# Design review: a nanobody against probable dihydroneopterin aldolase

The target is the probable dihydroneopterin aldolase of Chlamydia muridarum.

Target sequence: MYRLDVTNFRVWVSIGVSEQERYHKQPILVSVSLVFREEPKVCSTDEISDGICYAALVSLIEQTAANHPCALLERLAKVLLEKLEESLAQFVCKIDLRVSKERPPIPNLLSPVSFSISKEVP

Starting nanobody, numbered sequentially along the chain: QWQLVESGGGLVQAGGSLRLSCTASGFTFSEYSMGWYRQTAGNEREWVAFIIPGGITNYADSVKGRFTISRDNAKNTVYLQMNSLKPEDTAVYYCAAALTVVGLSNPRYYKYWGQGTPVTVSS

Predicted structure:
């Protein structure tokens, strides 16, 4: 079983139910776990072109979030998951995605609020 | 319906310059990686360069230092500036688009292709 994790990279998005919360972009942490269908070629070749371009992965997530403004964290997570599946379906059999709102506007809530999706890719 | 339209090809003397353009429609350009490929008669398409959505670029060794790929997401356009042209650069040049984040120098992973613009470099 071969897995790649990209953990807690920051994306600046306009998100929230209220206009005040959406007025300024806020940081959302995105974590992605990919389970490959087979051993990635890069494991044997050590060639950068045989692996995932992490900059391209992060850029796809950033552009997708910018192009699909959302009120809810759960909606953002679903939009991102669908785009990742479209990009990676022939390479991965499972995608785990977590999105976290670092600073929810809730008094006395000291920790981020997170939503996670796990999808088996047929 | 998606479309990729190349322009800017032509005849140029060795040592000269050309700037190719490729304008996209029918898909969300800013989410796609864009590539340039070239092909001579009887040969497979050769990768020239790619640029990811965030603007990071990569080049085939044969063109490094002479060619520059760039993009303008507001105009849905990718460019190839070709300087110090050689007769060996003579080919039909294609732009291509991929949503994948794997194998960006491999033409099999590019979903959308232009019809090509011919470039001839004379001695």
């Amino acid at each position: 079983m071969y897995r790649l994790d990209v953990t807690n990279f920051r994306v600046w998005v306009s998100i929230g139910v209220s206009e005040q919360e959406r007025y300024h972009k806020q940081p959302i942490l995105v974590s992605v776990s990919l389970v490959f269908r087979e051993e990635p070629k890069v494991c044997s070749t050590d060639e950068i072109s045989d692996g995932i371009c992490y900059a391209a992965l992060v850029s796809l997530i950033e552009q997708t979030a910018a192009n699909h403004p959302c009120a809810l964290l759960e909606r953002l997570a679903k939009v991102l998951l669908e785009k990742l599946e479209e990009s990676l379906a022939q390479f991965v059999c499972k995608i785990d995605l977590r999105v976290s709102k670092e600073r929810p506007p809730i008094p006395n809530l000291l920790s981020p609020v997170s939503f996670s999706i796990s999808k088996e890719v047929p | 319906q998606w479309q990729l339209v190349e322009s800017g090809g032509g005849l140029v003397q060795a040592g000269g310059s050309l700037r190719l353009s490729c304008t996209a429609s029918g898909f969300t350009f800013s989410e796609y990686s864009m590539g340039w490929y070239r092909q001579t008669a009887g040969n497979e398409r050769e990768w020239v360069a790619f640029i990811i959505p965030g603007g990071i670029t990569n080049y085939a060794d044969s063109v490094k230092g002479r060619f520059t790929i760039s993009r303008d997401n507001a105009k849905n356009t990718v460019y190839l500036q070709m300087n110090s042209l050689k007769p060996e650069d003579t080919a039909v040049y294609y732009c291509a688009a991929a949503l994948t984040v794997v194998g960006l120098s491999n033409p099999r992973y590019y979903k959308y292709w232009g019809q090509g613009t011919p470039v001839t470099v004379s001695s």

All structures and binding effects described here are computed predictions, not measurements.

## 1. V102->I

In silico, the V102->I mutant's affinity improves over the starting design. In the binder's CDR3, valine rests against target I52 and F91; isoleucine keeps both and also reaches target G51 and L88. Next door, binder G103 gains a backbone hydrogen bond with target S49, and binder L104 settles against target C53. The benefit may owe as much to this seating of the loop as to the added carbon. The mutant becomes the running best.

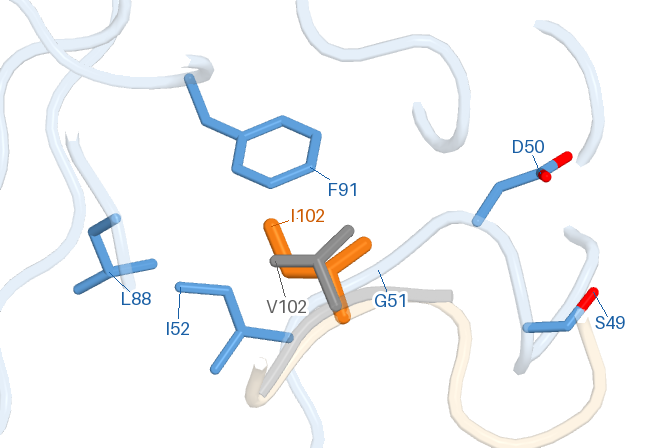
V102->I beside target G51, I52, L88 and F91, with the old side chain gray, the new one orange and target residues blue. Only one of the repeated predictions is pictured each time, with dashes for its possible hydrogen bonds; some don't hold up in repeat predictions, and the text doesn't count them.

## 2. I52->T

Carrying I52->T in CDR2, the binder is predicted to attach less firmly. Isoleucine covers target A55 and A56, whereas threonine meets only A56, and binder I56 takes up the contact with A55. The bond between binder G103 and target S49 also disappears. A smaller, more polar side chain is probably a poorer partner for these helical alanines. The running best keeps I52.

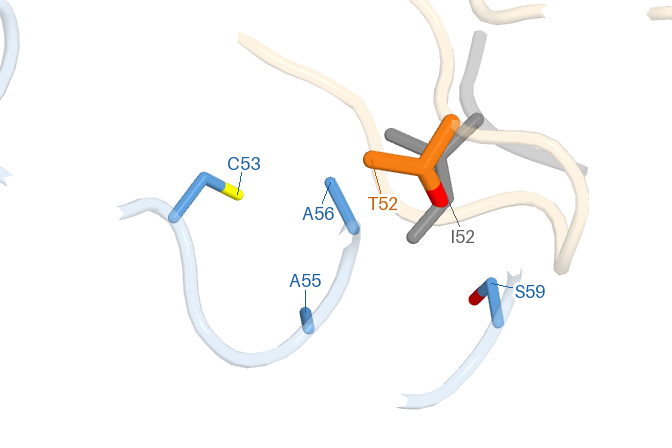
Binder I52->T with target C53, A55, A56 and S59.

## 3. S33->N

S33->N in the binder's CDR1 slightly strengthens predicted binding. Serine has no lasting contact with the target, and asparagine only grazes target A56. Binder V101 gains a backbone hydrogen bond to target S87, while binder E31 and L99 lose their packing against target T64 and S87, respectively. These mixed shifts do not clearly explain the small gain. N33 joins I102 in the running best.

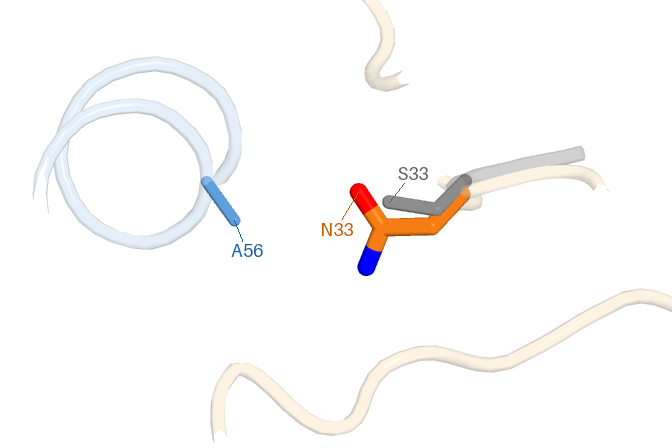
Binder S33->N near target A56.

## 4. L104->D

For the L104->D mutant, the computed strength of binding shrinks sharply. The CDR3 leucine lies against target C53. Aspartate gives up that contact and, although its backbone hydrogen bonds with target S49, brings a negative charge close to target D50. Repulsion between the carboxylates, together with lost nonpolar packing, likely outweighs the new bond. The change is dropped.

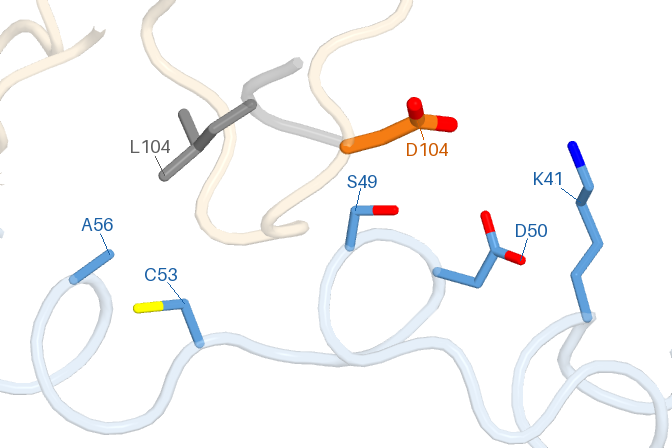
Binder L104->D with target S49, D50 and C53.

## 5. I102->G

In silico, the I102->G mutant's affinity is about on par with the running best. Isoleucine fits against target G51, I52, L88 and F91, while glycine merely brushes G51, I52 and F91. Neighbouring residues may compensate: binder V101 picks up target I52 and L60, and binder T100 hydrogen bonds to the backbone of target S87. Bulk at position 102 therefore seems dispensable if the loop can adjust. With no gain, I102 stays.

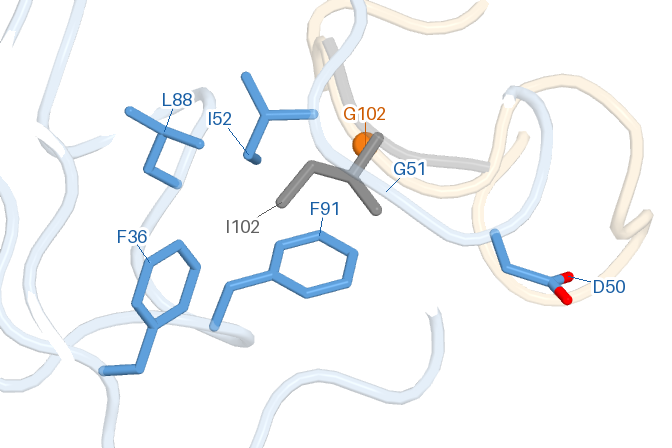
Binder I102->G among target G51, I52, L88 and F91.

## 6. E31->Q

With E31->Q, the binder is expected to hold the target far less firmly. The CDR1 glutamate lies along target Q63 and N67, hydrogen bonds to N67 and forms a salt bridge with target K83. Glutamine replaces all this with a hydrogen bond to target T64, and binder S30 and G54 lose their bonds to target N67 and S59. Since the side chains are nearly the same size, the missing charge is the likeliest cause. E31 is retained.

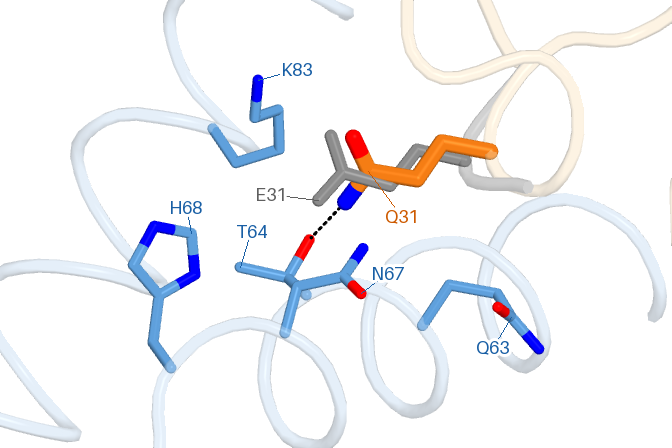
Binder E31->Q with target Q63, T64, N67 and K83.

## 7. T100->Y

T100->Y in CDR3 greatly weakens modelled binding. Threonine only skims target S87 and F91; tyrosine presses against both and hydrogen bonds to target Q90. Elsewhere, despite some new CDR1 contacts, binder P53, I102 and L104 come away from target Q63, L88 and C53, respectively. The ring may win its own contacts by displacing other parts of the binder. The running best keeps T100.

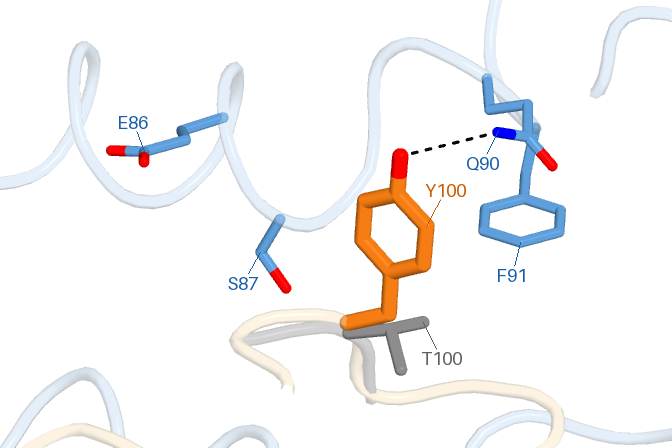
Binder T100->Y beside target S87, Q90 and F91.

## 8. L99->F

For the L99->F mutant, predicted binding strength falls steeply. This CDR3 leucine sits against target K83 and E86, with a backbone hydrogen bond to target S87. Phenylalanine preserves these and adds packing with target L60 and S87. However, binder E31 and P53 separate from target Q63, binder S30 loses its bond to target N67, and binder R108 approaches the likewise positive target K41. The larger side chain plausibly shifts how the whole binder sits. L99 stays.

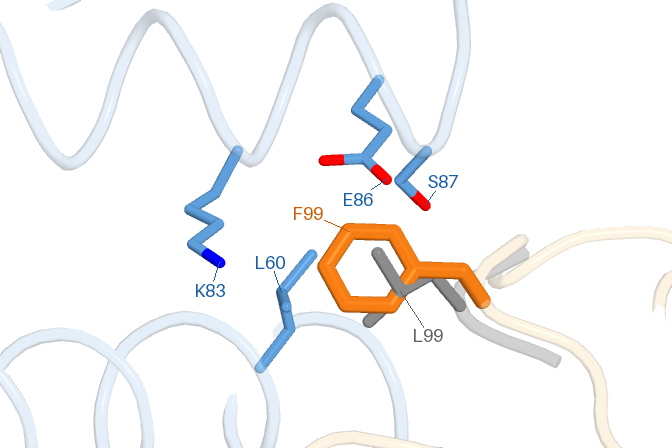
Binder L99->F with target L60, K83, E86 and S87.

## 9. I52->F

In silico, the I52->F mutant's affinity declines far below that of the running best. The binder's isoleucine spans target A55 and A56, whereas phenylalanine lies on target C53 and A56. Binder P53 loses target S59 and Q63, and binder V101 loses target L57. Taken with the threonine result, this suggests a site suited to a medium-sized aliphatic residue, with little room for a ring. The change is not kept.

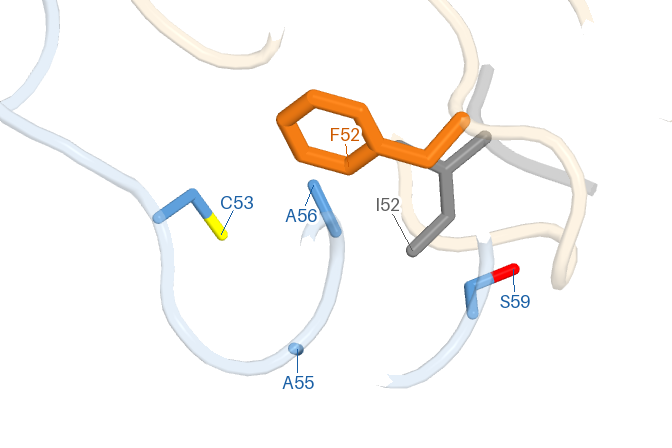
Binder I52->F beside target C53, A55, A56 and S59.

## 10. E31->I

Carrying E31->I, the binder is predicted to attach less firmly. Isoleucine touches target Q63 and K83 but can form neither glutamate's salt bridge with K83 nor its hydrogen bond to target N67. Binder G54 also loses its bond to target S59. This again points to the value of the charge, though the contacts leave unclear why isoleucine costs less than glutamine. E31 remains.

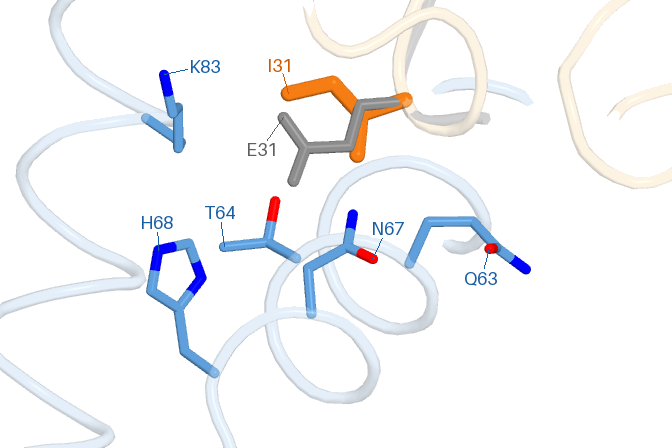
Binder E31->I near target Q63, N67 and K83.

## 11. L99->H

L99->H in the binder weakens computed binding by a wide margin. Histidine keeps leucine's contacts with target K83, E86 and S87 and adds target L60. Farther along CDR3, binder Y109 leaves target Q90, and the salt bridge between binder K111 and target E86 breaks. As with phenylalanine, a flat ring may fit here only at the expense of contacts elsewhere. The running best is unchanged.

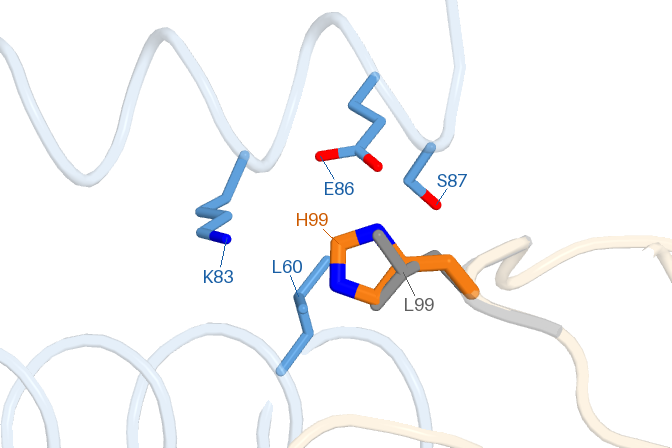
Binder L99->H among target L60, K83, E86 and S87.

## 12. P53->V and I102->F

For the mutant with P53->V and I102->F, the modelled strength of binding shrinks greatly. In CDR2, valine meets target S59 and Q63 just as proline does. In CDR3, phenylalanine keeps target G51, I52 and F91 but trades L88 for D50. Binder G54 loses its bond to target S59, and binder L104 parts from target C53. Losing proline's rigidity or adding a bulky ring could each be responsible, and neither is tested alone. Both changes are discarded.

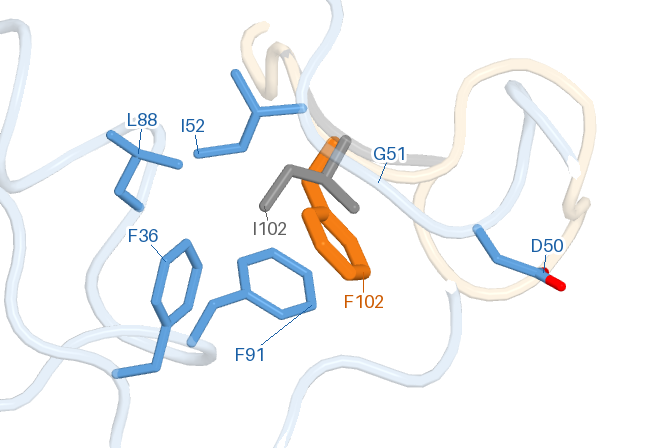
Binder I102->F with target D50, G51, I52, L88 and F91.

## 13. N33->L and I56->V

In silico, N33->L and I56->V together improve affinity slightly over the running best. Binder N33 in CDR1 and I56 in CDR2 make only glancing contact with target A56 and A55, respectively, and neither replacement touches the target consistently. Binder E31 regains target T64, while binder V101 loses its backbone bond to target S87. The contacts offer no clear explanation, and the credit cannot be divided. Both changes enter the running best.

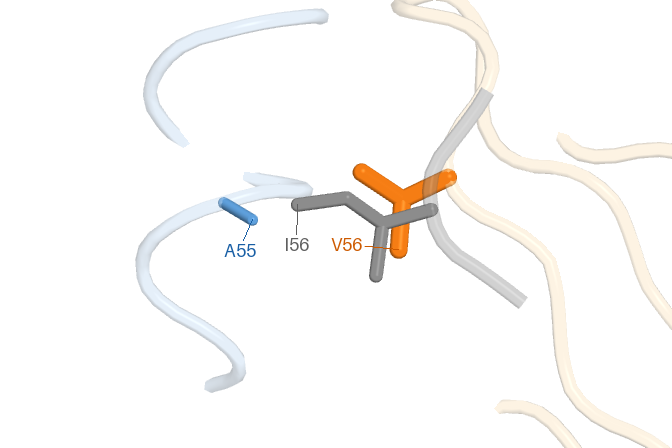
Binder I56->V near target A55.

## 14. E31->H

With E31->H, the binder is expected to attach much less firmly. Histidine looks well connected, lying against target Q63, T64 and N67 and hydrogen bonding to N67 and the backbone of Q63. Yet glutamate's salt bridge with target K83 is gone, as are the links from binder K111 to target E86 and from binder S30 to target N67. Hydrogen bonds apparently cannot stand in for the negative charge. E31 is kept.

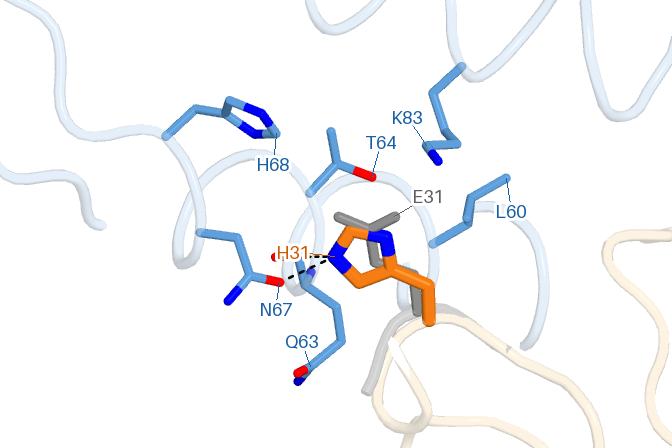
Binder E31->H beside target Q63, T64, N67 and K83.

## 15. L99->P

L99->P severely weakens the binder's predicted hold on the target. The backbone hydrogen bond to target S87 survives, but leucine's packing against target K83 and E86 does not. Binder V101 also loses target L57 and L88, and new hydrogen bonds nearby fail to compensate. Proline probably both lacks the necessary reach and distorts the loop. The running best retains L99.

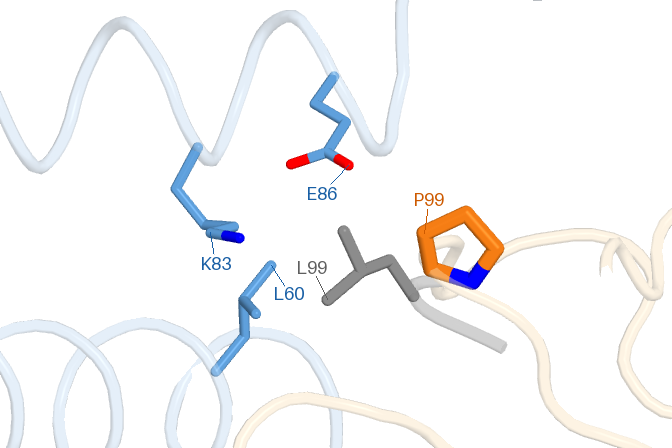
Binder L99->P with target L60, K83 and E86.

## 16. Y109->Q

For the Y109->Q mutant, the computed strength of binding persists at about the same level. The CDR3 tyrosine leans on target Q90 and F91; glutamine keeps only F91, while binder L99 gains contact with target L60. The aromatic ring thus appears not to be essential here. Without an improvement, Y109 stays.

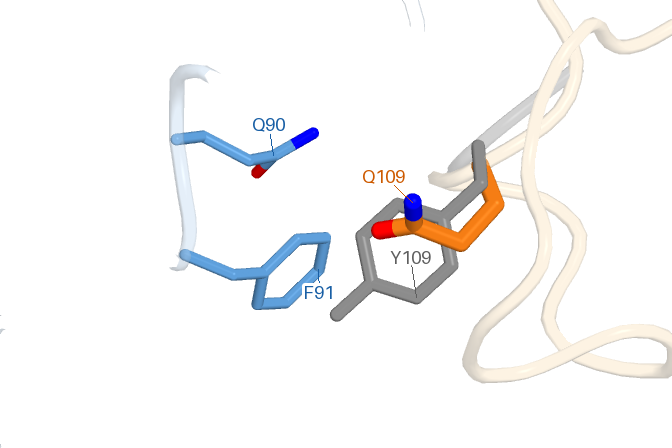
Binder Y109->Q beside target Q90 and F91.

## 17. I102->V

In silico, the I102->V mutant's affinity declines slightly relative to the running best. Restoring the original valine leaves the side chain with the same partners, target G51, I52 and F91, but the backbone bond between binder G103 and target S49 is lost. This mirrors the first mutant and suggests that isoleucine's edge over valine lies in positioning the adjacent backbone. I102 is retained.

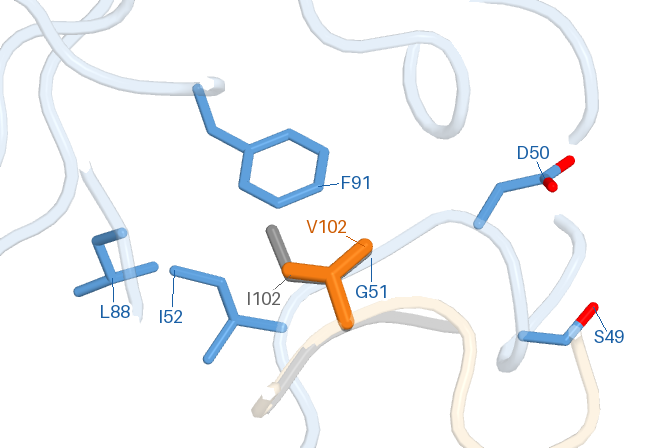
Binder I102->V with target S49, G51, I52 and F91.

## The final design and what the target wants

The best design overall is mutant 13, which differs from the start by S33->L, I56->V and V102->I. Its predicted binding is far better than the starting design's, and its interface is modelled with confidence.

Final sequence: QWQLVESGGGLVQAGGSLRLSCTASGFTFSEYLMGWYRQTAGNEREWVAFIIPGGVTNYADSVKGRFTISRDNAKNTVYLQMNSLKPEDTAVYYCAAALTVIGLSNPRYYKYWGQGTPVTVSS

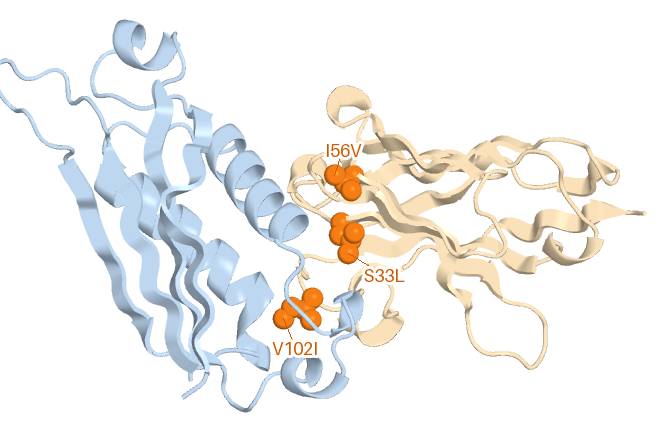
The whole final complex, with the target pale blue, the binder pale orange and the side chains that differ from the start as orange spheres.

In CDR1, the predictions favor glutamate at binder position 31, paired with target K83 and hydrogen bonded to target N67; glutamine, isoleucine and histidine all fall short. They also favor medium-sized aliphatic side chains in the other loops: binder I52 against target A55 and A56, binder L99 against target K83 and E86, and binder L104 against target C53. Binder V101 bonds backbone to backbone with target C53 and nestles against target A56, L57 and L88, so it looks central, although no mutant tests it.

At binder position 102, isoleucine is preferred to valine, yet glycine does about as well as isoleucine. Binder position 109 tolerates glutamine, and L33 with V56 gives a small predicted gain without lasting target contact.

The predictions disfavor rings at binder positions 52, 99 and 100, including proline at 99, as well as threonine at 52 and a negative charge at 104, next to target D50. Several unfavorable changes add contacts locally while the binder loses others elsewhere, so the favored side chains are those that fit their own site and leave the rest of the interface seated.